# Side-chain edits to a nanobody against a Nitrospiraceae SAF domain-containing protein

Target, a SAF domain-containing protein from Nitrospiraceae: MLIEALVPLQVKLPERELTVEAGQSVNLPEELAFKLLERAAGKVRVVTPPVLADLIPGAKIFWNSPLFGQCTGEIALPPENGWLVVHSHSVTGNLALVNLDWVGQVK

Starting nanobody (VHH): EVQLQASGGGLVQAGGSLRLSCAASRSLSSLPFWGWYRQAPGKQRELVASITSRGATAYPDSVKGRFAISRDNAENTVYLQMNSLKPEDTAVYYCNTVDRKGREFWGQGTQVTVSS

Folding the sequences together gives this model.
């Protein structure tokens, strides 16, 4: 279940704690996601998971990059095998390979 | 585990061409997604070409029309054709691939130097 932080949060996982900045999303197991929604009501929201039909060239996307943090861009190539190519001013060189697990929102 | 070996770098004058090769230790069909990155001194690594398992390609504006990525499944090799080279293309070039589980595999770099 994909959860967006509306304010900075720390999320306790079985193996670690995550710091999630405002506007960042995290993919959590449903049990942890429901606990977070209950505990932090008004500070988080459920994000609709991306569907393949919405991941078309030119669509606006944001994701949480392991290297650059919160990024935005436009899809350059449709997803293949859990990855897509994005044009972005948020990354060095303005082109990024993005894992679908990092995607927070598609507009 | 995938081992990648990039080669074909060198010194070239501005306006010249080079072709980089990236040989894979395993069949390309098991790792269908490939990229070329470059890193200049003091800068972050950047993606300059990508090719999907179906052969679709993408490039940043800085190299579009000058660089072309291709793959040869029979030779287990991915290529980067670099034309109309500029001094700002000077960098170490790396090839990479990814698997379906989100793991990334990287080759050793090859130096490209473009003189004015």
């Amino acid at each position: 279940m994909l959860i967006e932080a509306l304010v900075p949060l720390q999320v306790k996982l079985p193996e670690r704690e995550l710091t999630v900045e405002a506007g960042q999303s995290v993919n959590l197991p449903e049990e942890l996601a429901f606990k977070l929604l209950e505990r932090a009501a008004g500070k988080v929201r459920v994000v609709t998971p991306p569907v393949l039909a919405d991941l078309i060239p030119g669509a606006k996307i944001f994701w949480n990059s392991p290297l650059f943090g919160q990024c935005t861009g436009e899809i350059a190539l449709p997803p293949e095998n859990g990855w897509l190519v994005v044009h972005s001013h948020s990354v060095t060189g303005n082109l990024a390979l993005v894992n679908l697990d990092w995607v927070g929102q598609v507009k | 585990e995938v081992q990648l070996q990039a080669s074909g770098g060198g010194l070239v004058q501005a306006g010249g061409s080079l072709r980089l090769s990236c040989a894979a230790s395993r069949s390309l069909s098991s790792l269908p997604f490939w990229g070329w990155y470059r890193q200049a001194p003091g800068k972050q690594r950047e993606l300059v070409a990508s090719i999907t398992s179906r052969g679709a390609t993408a490039y940043p504006d800085s190299v579009k029309g000058r660089f072309a990525i291709s793959r040869d499944n029979a030779e287990n090799t991915v290529y980067l054709q670099m034309n109309s080279l500029k001094p700002e293309d000077t960098a170490v070039y790396y090839c990479n691939t990814v698997d379906r589980k989100g793991r990334e595999f990287w080759g050793q770099g090859t130096q490209v130097t473009v003189s004015s």

The site combined strands bearing the target's hydrophobic Leu77, Trp83, Val85, Leu95 and Leu97 with loops bearing its polar Glu80, Asn81 and Thr92. The nanobody's CDR loops covered the region around target Glu80 and Trp83, while its framework met the stretch from target Thr92 to Ala96.

All structures and binding effects described here were computed, not measured. Residues are numbered sequentially along each chain, without an antibody scheme. Each round edited the best design so far, called the reference, and was compared with it.

## Round 1: R100Y

R100Y in CDR3 ranked far worse than the starting design. Binder Arg100 had rested against target Asn81, and the variant could not be placed reliably. A rigid aromatic ring may suit this polar loop less well than a flexible, charged side chain.

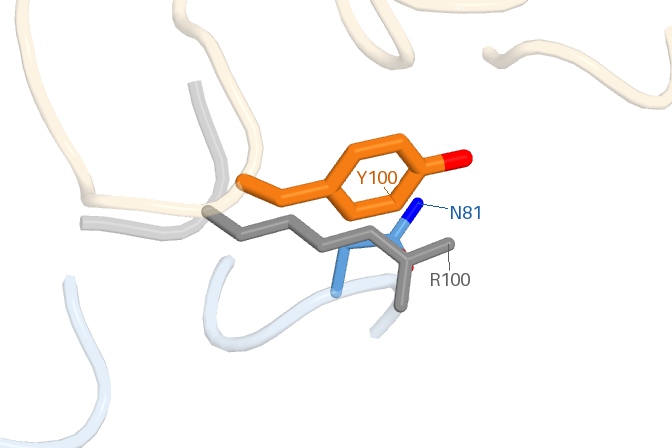
R100Y is overlaid on the earlier pose near target Asn81, with the old side chain gray, the new one orange and the target blue. In every panel, a dashed line is a polar contact in that particular model; some don't hold up in repeat predictions, and the text doesn't count them.

## Round 2: T57I and G102I

T57I in CDR2 and G102I in CDR3 together lowered predicted affinity. Binder Thr57 had grazed target Leu77, and Gly102 had just reached target Trp83 and Asn99. The variant's binding position was uncertain. Added bulk may have caused crowding, but this round could not separate the edits.

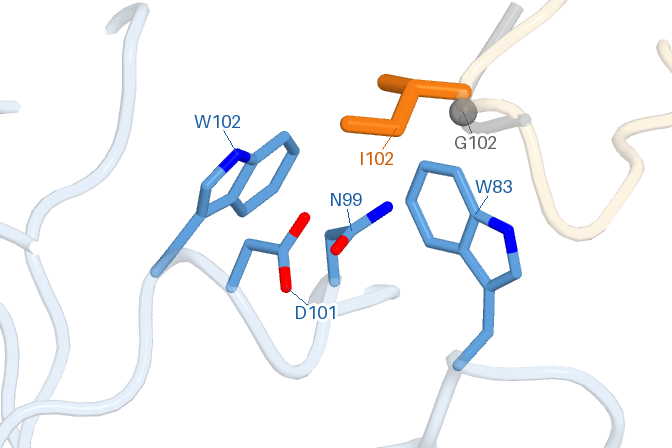
G102I is overlaid on the earlier pose beside target Trp83 and Asn99.

## Round 3: T52H and R54S

The CDR2 pair T52H and R54S was predicted to destabilize the complex. Both original residues had engaged target Glu80, Thr52 through packing and Arg54 through a salt bridge. Changing both may have loosened the hold on that loop, although no dependable model showed the new contacts.

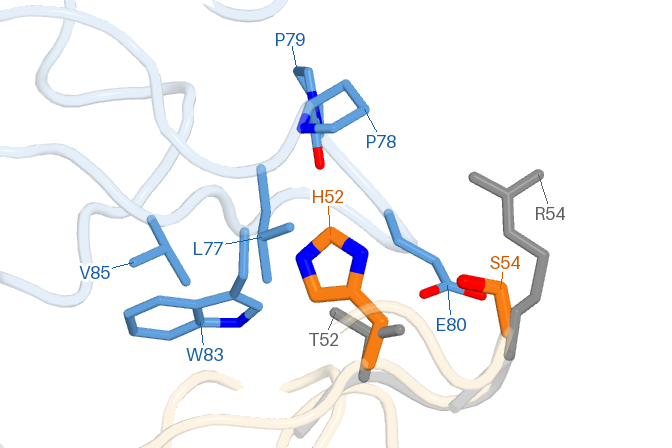
T52H and R54S are shown with target Leu77, Glu80, Trp83 and Val85.

## Round 4: G102S

G102S ranked better and became the reference. Where binder Gly102 had only brushed target Trp83 and Asn99, serine formed a hydrogen bond to Asn99. Its small hydroxyl-bearing side chain probably supplied a polar partner while demanding little extra room.

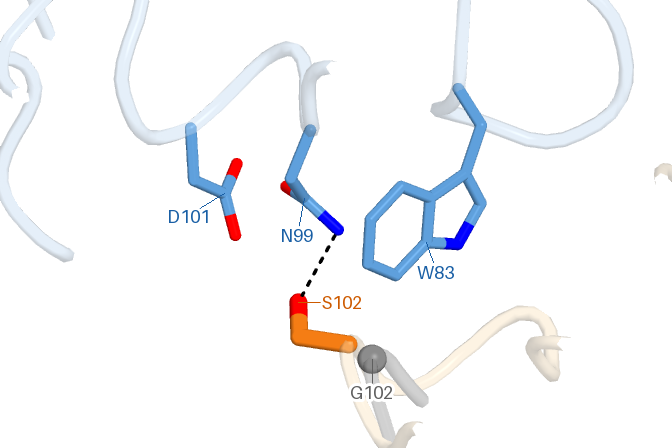
G102S is shown with target Trp83, Asn99 and Asp101.

## Round 5: S50Q and Y59R

With S50Q and Y59R in CDR2, predicted affinity was much lower. Binder Ser50 had lightly contacted target Val85, and Tyr59 had skimmed target His87 and Leu95. No reliable arrangement emerged for the variant. A longer polar side chain and a new charge may have been hard to accommodate beside these largely hydrophobic strands.

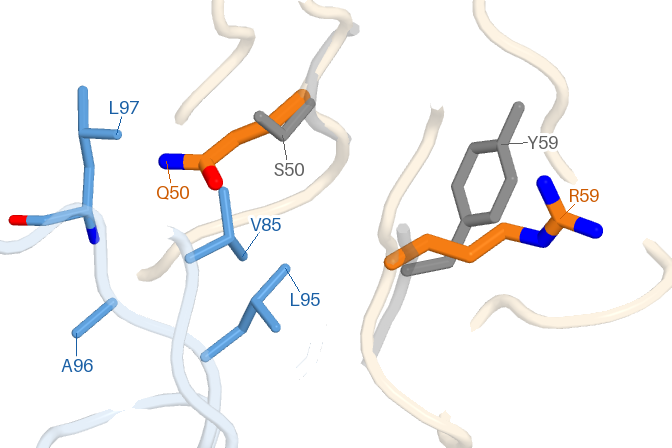
S50Q and Y59R are overlaid on the earlier pose near target Val85, Leu95 and Leu97.

## Round 6: T57N and V98I

The combination of T57N and V98I ranked worse. Binder Asn57 stayed marginal to target Leu77. In CDR3, Val98 had contacted target Trp83 and Leu97, whereas Ile98 kept only Trp83. Binder Ser102 gained contacts with that tryptophan, but Asp99 lost its backbone hydrogen bond to it, and binder Phe33 left target Leu84 and Val85. The larger isoleucine may have shifted its neighbours.

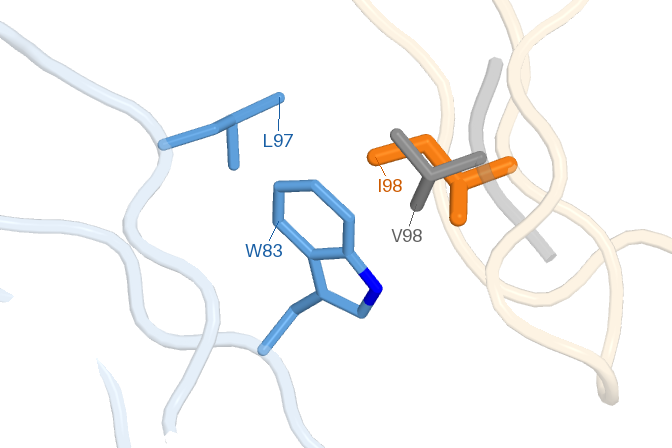
V98I is shown with target Trp83 and Leu97.

## Round 7: T52F and S53G

T52F with S53G was predicted to stabilize the complex, and both were carried forward. Binder Thr52 had packed only against target Glu80, while Phe52 also reached Leu77, Trp83, Leu84 and Val85. Gly53 gave up a hydrogen bond to target Glu80, but binder Arg54 gained a backbone bond there, and Arg100 bonded to target Asn81. The ring's coverage of hydrophobic surface was the likeliest benefit, though neither edit was tested alone.

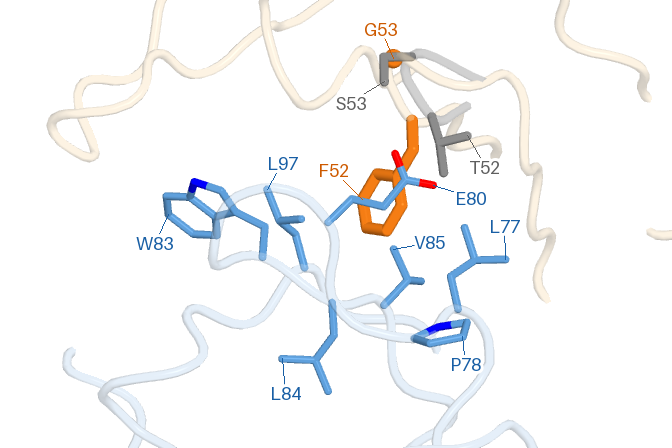
T52F and S53G are shown with target Leu77, Glu80, Trp83, Leu84 and Val85.

## Round 8: T57I and A58V

T57I paired with A58V ranked far worse. Binder Ala58 had sat against target Leu77, with Thr57 at the fringe of the same residue. The variant lacked a credible placement, possibly because branched valine did not fit where a methyl group had.

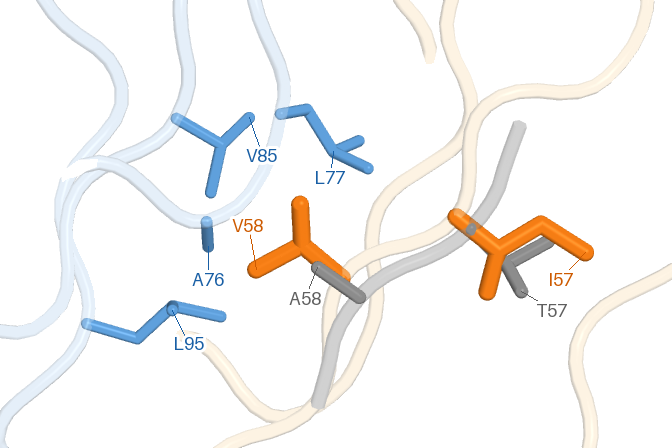
T57I and A58V are overlaid on the earlier pose near target Leu77, Val85 and Leu95.

## Round 9: R100L and S102G

Predicted affinity fell steeply with R100L and S102G. Binder Arg100 had hydrogen-bonded to target Asn81, and Ser102 had bonded to target Asn99 while leaning on Trp83. The new contacts were unresolved, but neither replacement has a side chain capable of hydrogen bonding, which plausibly cost CDR3 its polar anchors.

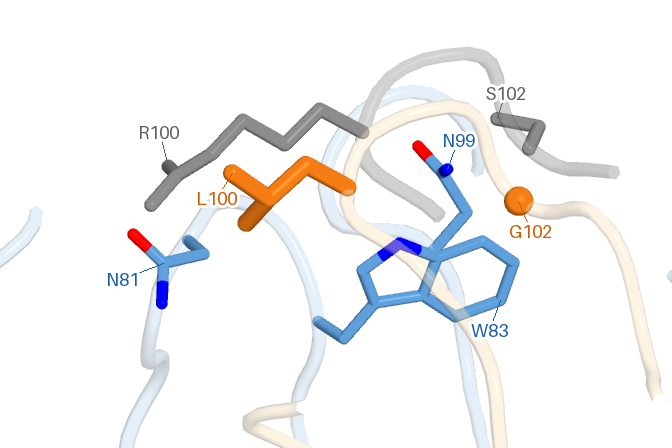
R100L and S102G are shown with target Asn81, Trp83 and Asn99.

## Round 10: F52I and G53T

F52I and G53T were predicted to destabilize the complex strongly. Binder Phe52 had spanned the target patch around Leu77, Trp83 and Val85, while Gly53 had hardly met target Glu80. The variant could not be positioned with confidence. Isoleucine, although hydrophobic, may have lacked the ring's reach and flat face.

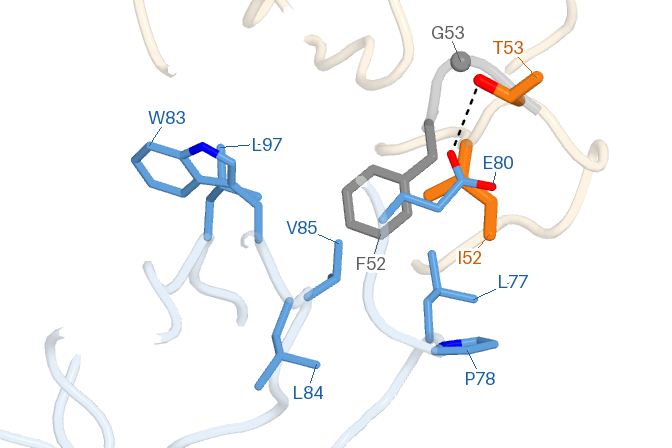
F52I and G53T are shown with target Leu77, Glu80, Trp83 and Val85.

## Round 11: F52I and G53S

F52I combined with G53S ranked far worse. Binder Ser53 regained hydrogen bonds to target Glu80, but Ile52 contacted only Glu80. Binder Arg54 lost contacts with that glutamate and Ala56 left target Leu77, although Phe33 and Ser50 settled against target Val85. The recovered contacts apparently could not replace the aromatic packing.

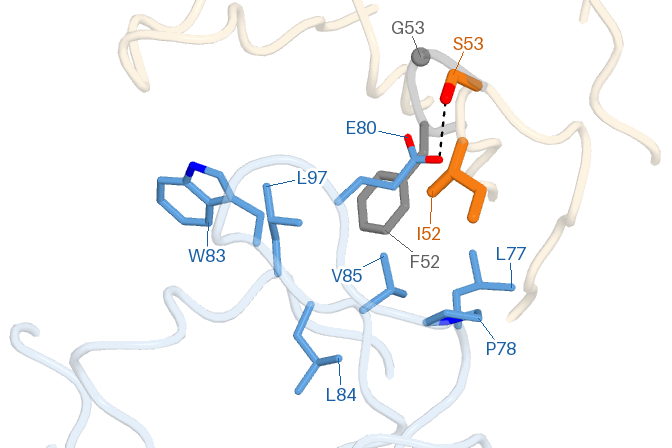
F52I and G53S are shown with target Leu77, Glu80, Trp83 and Val85.

## Round 12: G53S and R54S

G53S and R54S raised predicted affinity, and the variant became the reference. Binder Ser53 only skirted target Glu80 and Asn81, while Ser54 replaced arginine's packing and backbone bond with its own hydrogen bond to Glu80. A compact donor may have suited this loop. R54S had ranked worse alongside T52H, so its value may have depended on its neighbours.

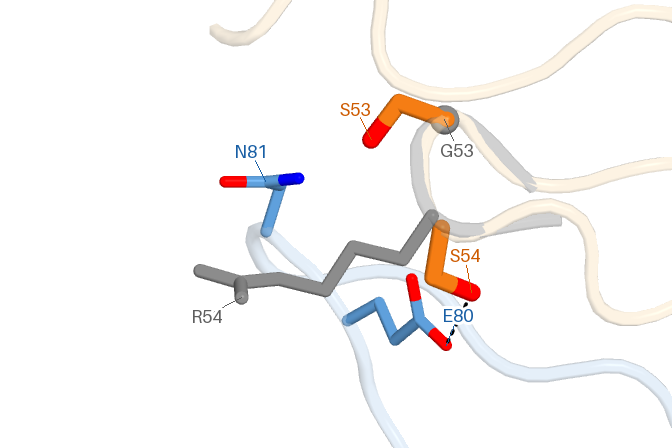
G53S and R54S are shown with target Glu80 and Asn81.

## Round 13: F33E and S102R

F33E in CDR1 and S102R in CDR3 were predicted to destabilize the complex greatly. Binder Glu33 still contacted target Leu97. Arg102 lay against target Trp83 and Asn99, losing the hydrogen bond to Asn99 but forming a salt bridge with target Asp101. That lost bond, or a carboxylate placed against leucine, may have outweighed the new ion pair.

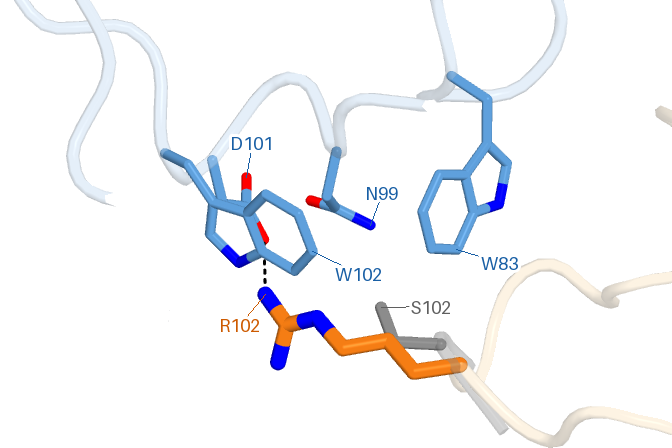
S102R is shown with target Trp83, Asn99 and Asp101.

## Round 14: T57I

T57I alone left predicted affinity essentially unchanged and was not kept. Like threonine, binder Ile57 made only glancing contact with target Leu77. This suggested that G102I and A58V had driven the losses in rounds 2 and 8, although those rounds used earlier references.

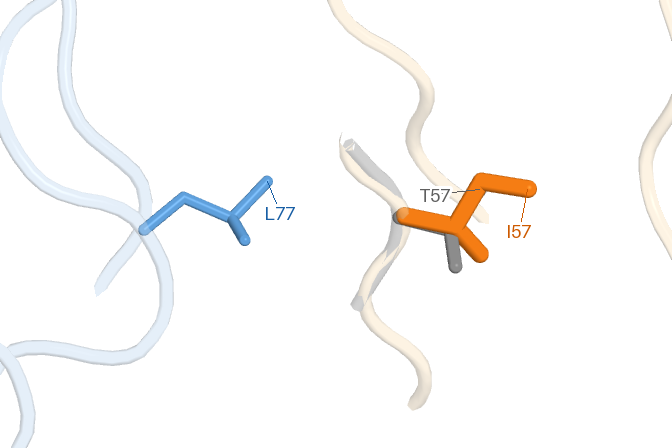
T57I is shown with target Leu77.

## Round 15: S50L

S50L ranked far worse. Binder Ser50 had been loosely surrounded by target Leu77, Val85 and Leu95, whereas leucine pressed against target Leu97. Binder Pro32 and Phe52 lost contact with target Trp83 as Phe33 gained it, and framework Gln44 lost its hydrogen bond to target Thr92. The extra volume seemed to disturb the interface despite its hydrophobic surroundings.

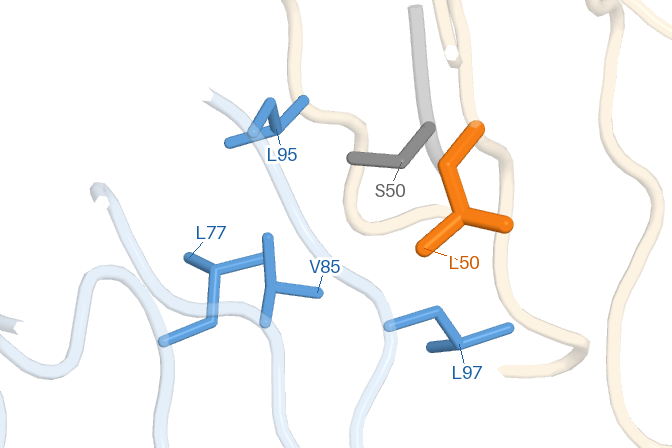
S50L is shown with target Leu77, Val85, Leu95 and Leu97.

## Round 16: S53N

S53N ranked about level with the reference, which was retained. Binder Asn53 remained peripheral to target Glu80 and no longer reached Asn81. Binder Ser54 gained a backbone hydrogen bond to target Glu80 while Arg100 lost its bond to target Asn81, changes that may have cancelled out.

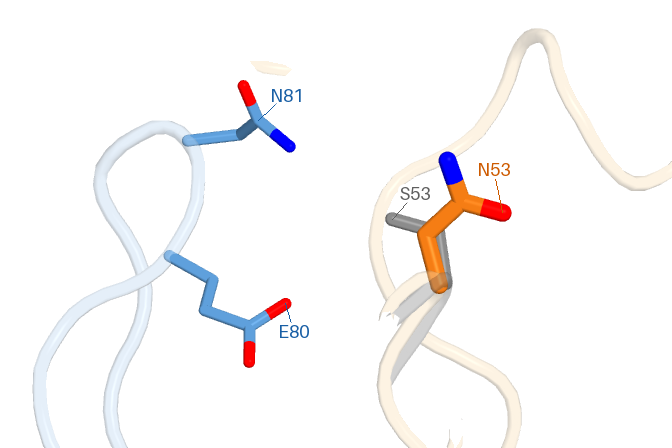
S53N is shown with target Glu80 and Asn81.

## Round 17: S53R and S54Y

S53R with S54Y gave much lower predicted affinity. Both large side chains made only faint contact with target Glu80 and Asn81, and the hydrogen bond from binder Ser54 to Glu80 disappeared. The pair apparently gave up a polar contact without adding useful packing.

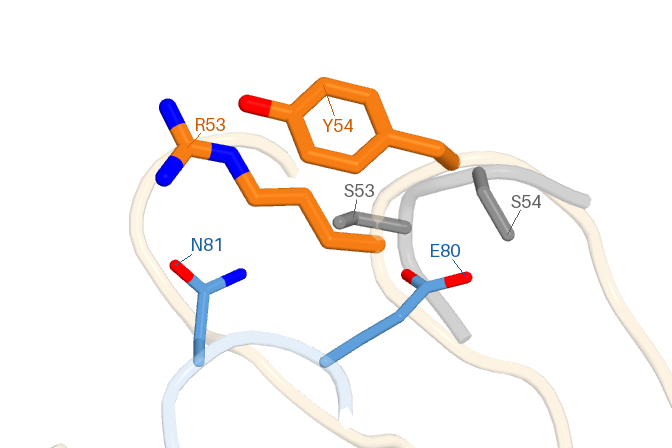
S53R and S54Y are shown with target Glu80 and Asn81.

## Round 18: T57V and Y59G

T57V and Y59G were predicted to destabilize the complex severely, and the binding position became uncertain. The slight earlier contacts, binder Thr57 with target Leu77 and Tyr59 with target His87 and Leu95, did not explain so large a loss. Tyr59 may have supported the nanobody's own structure, which would also fit round 5.

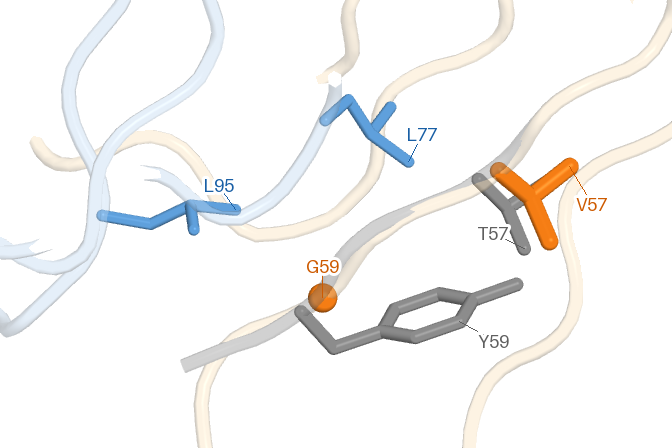
T57V and Y59G are shown with target Leu77 and Leu95.

## Round 19: P32T and S53D

P32T in CDR1 with S53D in CDR2 ranked worse. Binder Thr32 kept proline's contact with target Asn81 but not Trp83, and Asp53 put a negative charge near target Glu80. Binder Phe52 also left Trp83, Ser102 switched its hydrogen bond from target Asn99 to Trp83, and Gln44 lost packing with target Thr92. Looser packing or charge repulsion could have been responsible.

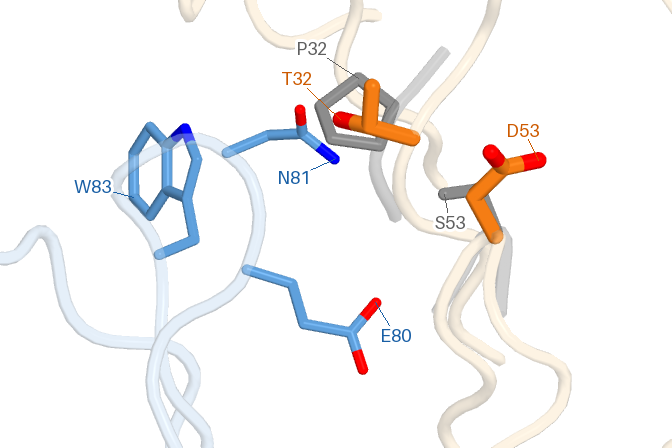
P32T and S53D are shown with target Glu80, Asn81 and Trp83.

## Final design: T52F, R54S and G102S

The best design came from round 12. It ranked far better than the start, and its interface was predicted with moderate confidence.

Final nanobody: EVQLQASGGGLVQAGGSLRLSCAASRSLSSLPFWGWYRQAPGKQRELVASIFSSGATAYPDSVKGRFAISRDNAENTVYLQMNSLKPEDTAVYYCNTVDRKSREFWGQGTQVTVSS

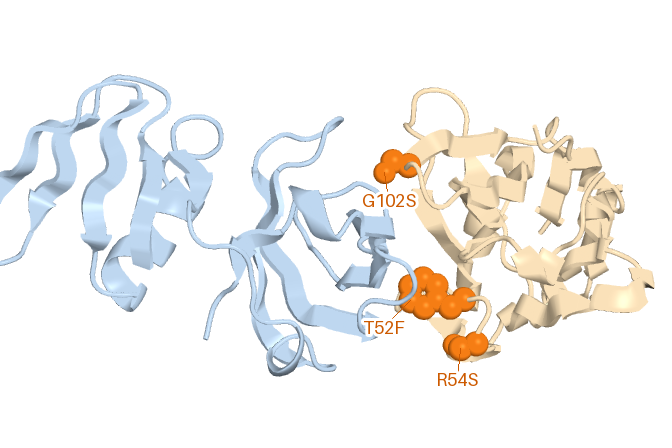
The final complex is shown with the target pale blue, the binder pale orange and the side chains that differ from the start as orange spheres.

## What the target wants from a binder

The predictions favored an aromatic, nonpolar ring at binder position 52, where phenylalanine covered target Leu77, Trp83, Leu84 and Val85. Around it they favored hydrogen-bonding side chains: small Ser54 for target Glu80, long Arg100 for target Asn81 and small Ser102 for target Asn99. Of the retained edits, only G102S was tested alone.

The remaining interface rested on starting residues. Binder Pro32 and Val98 met target Trp83, Phe33 met target Leu97, and Ala56 and Ala58 met target Leu77. Framework Gln44, Glu46, Leu47 and Pro60 held the target stretch from Thr92 to Ala96.

The predictions tolerated isoleucine at binder position 57 and asparagine at 53, but disfavored added bulk at 50. Paired edits argued less directly against bulk at 58, 98 and 102, tyrosine at 54, negative charge at 33 or 53, and replacing Pro32, Phe52 or Tyr59. Both variants lacking Arg100 ranked far worse.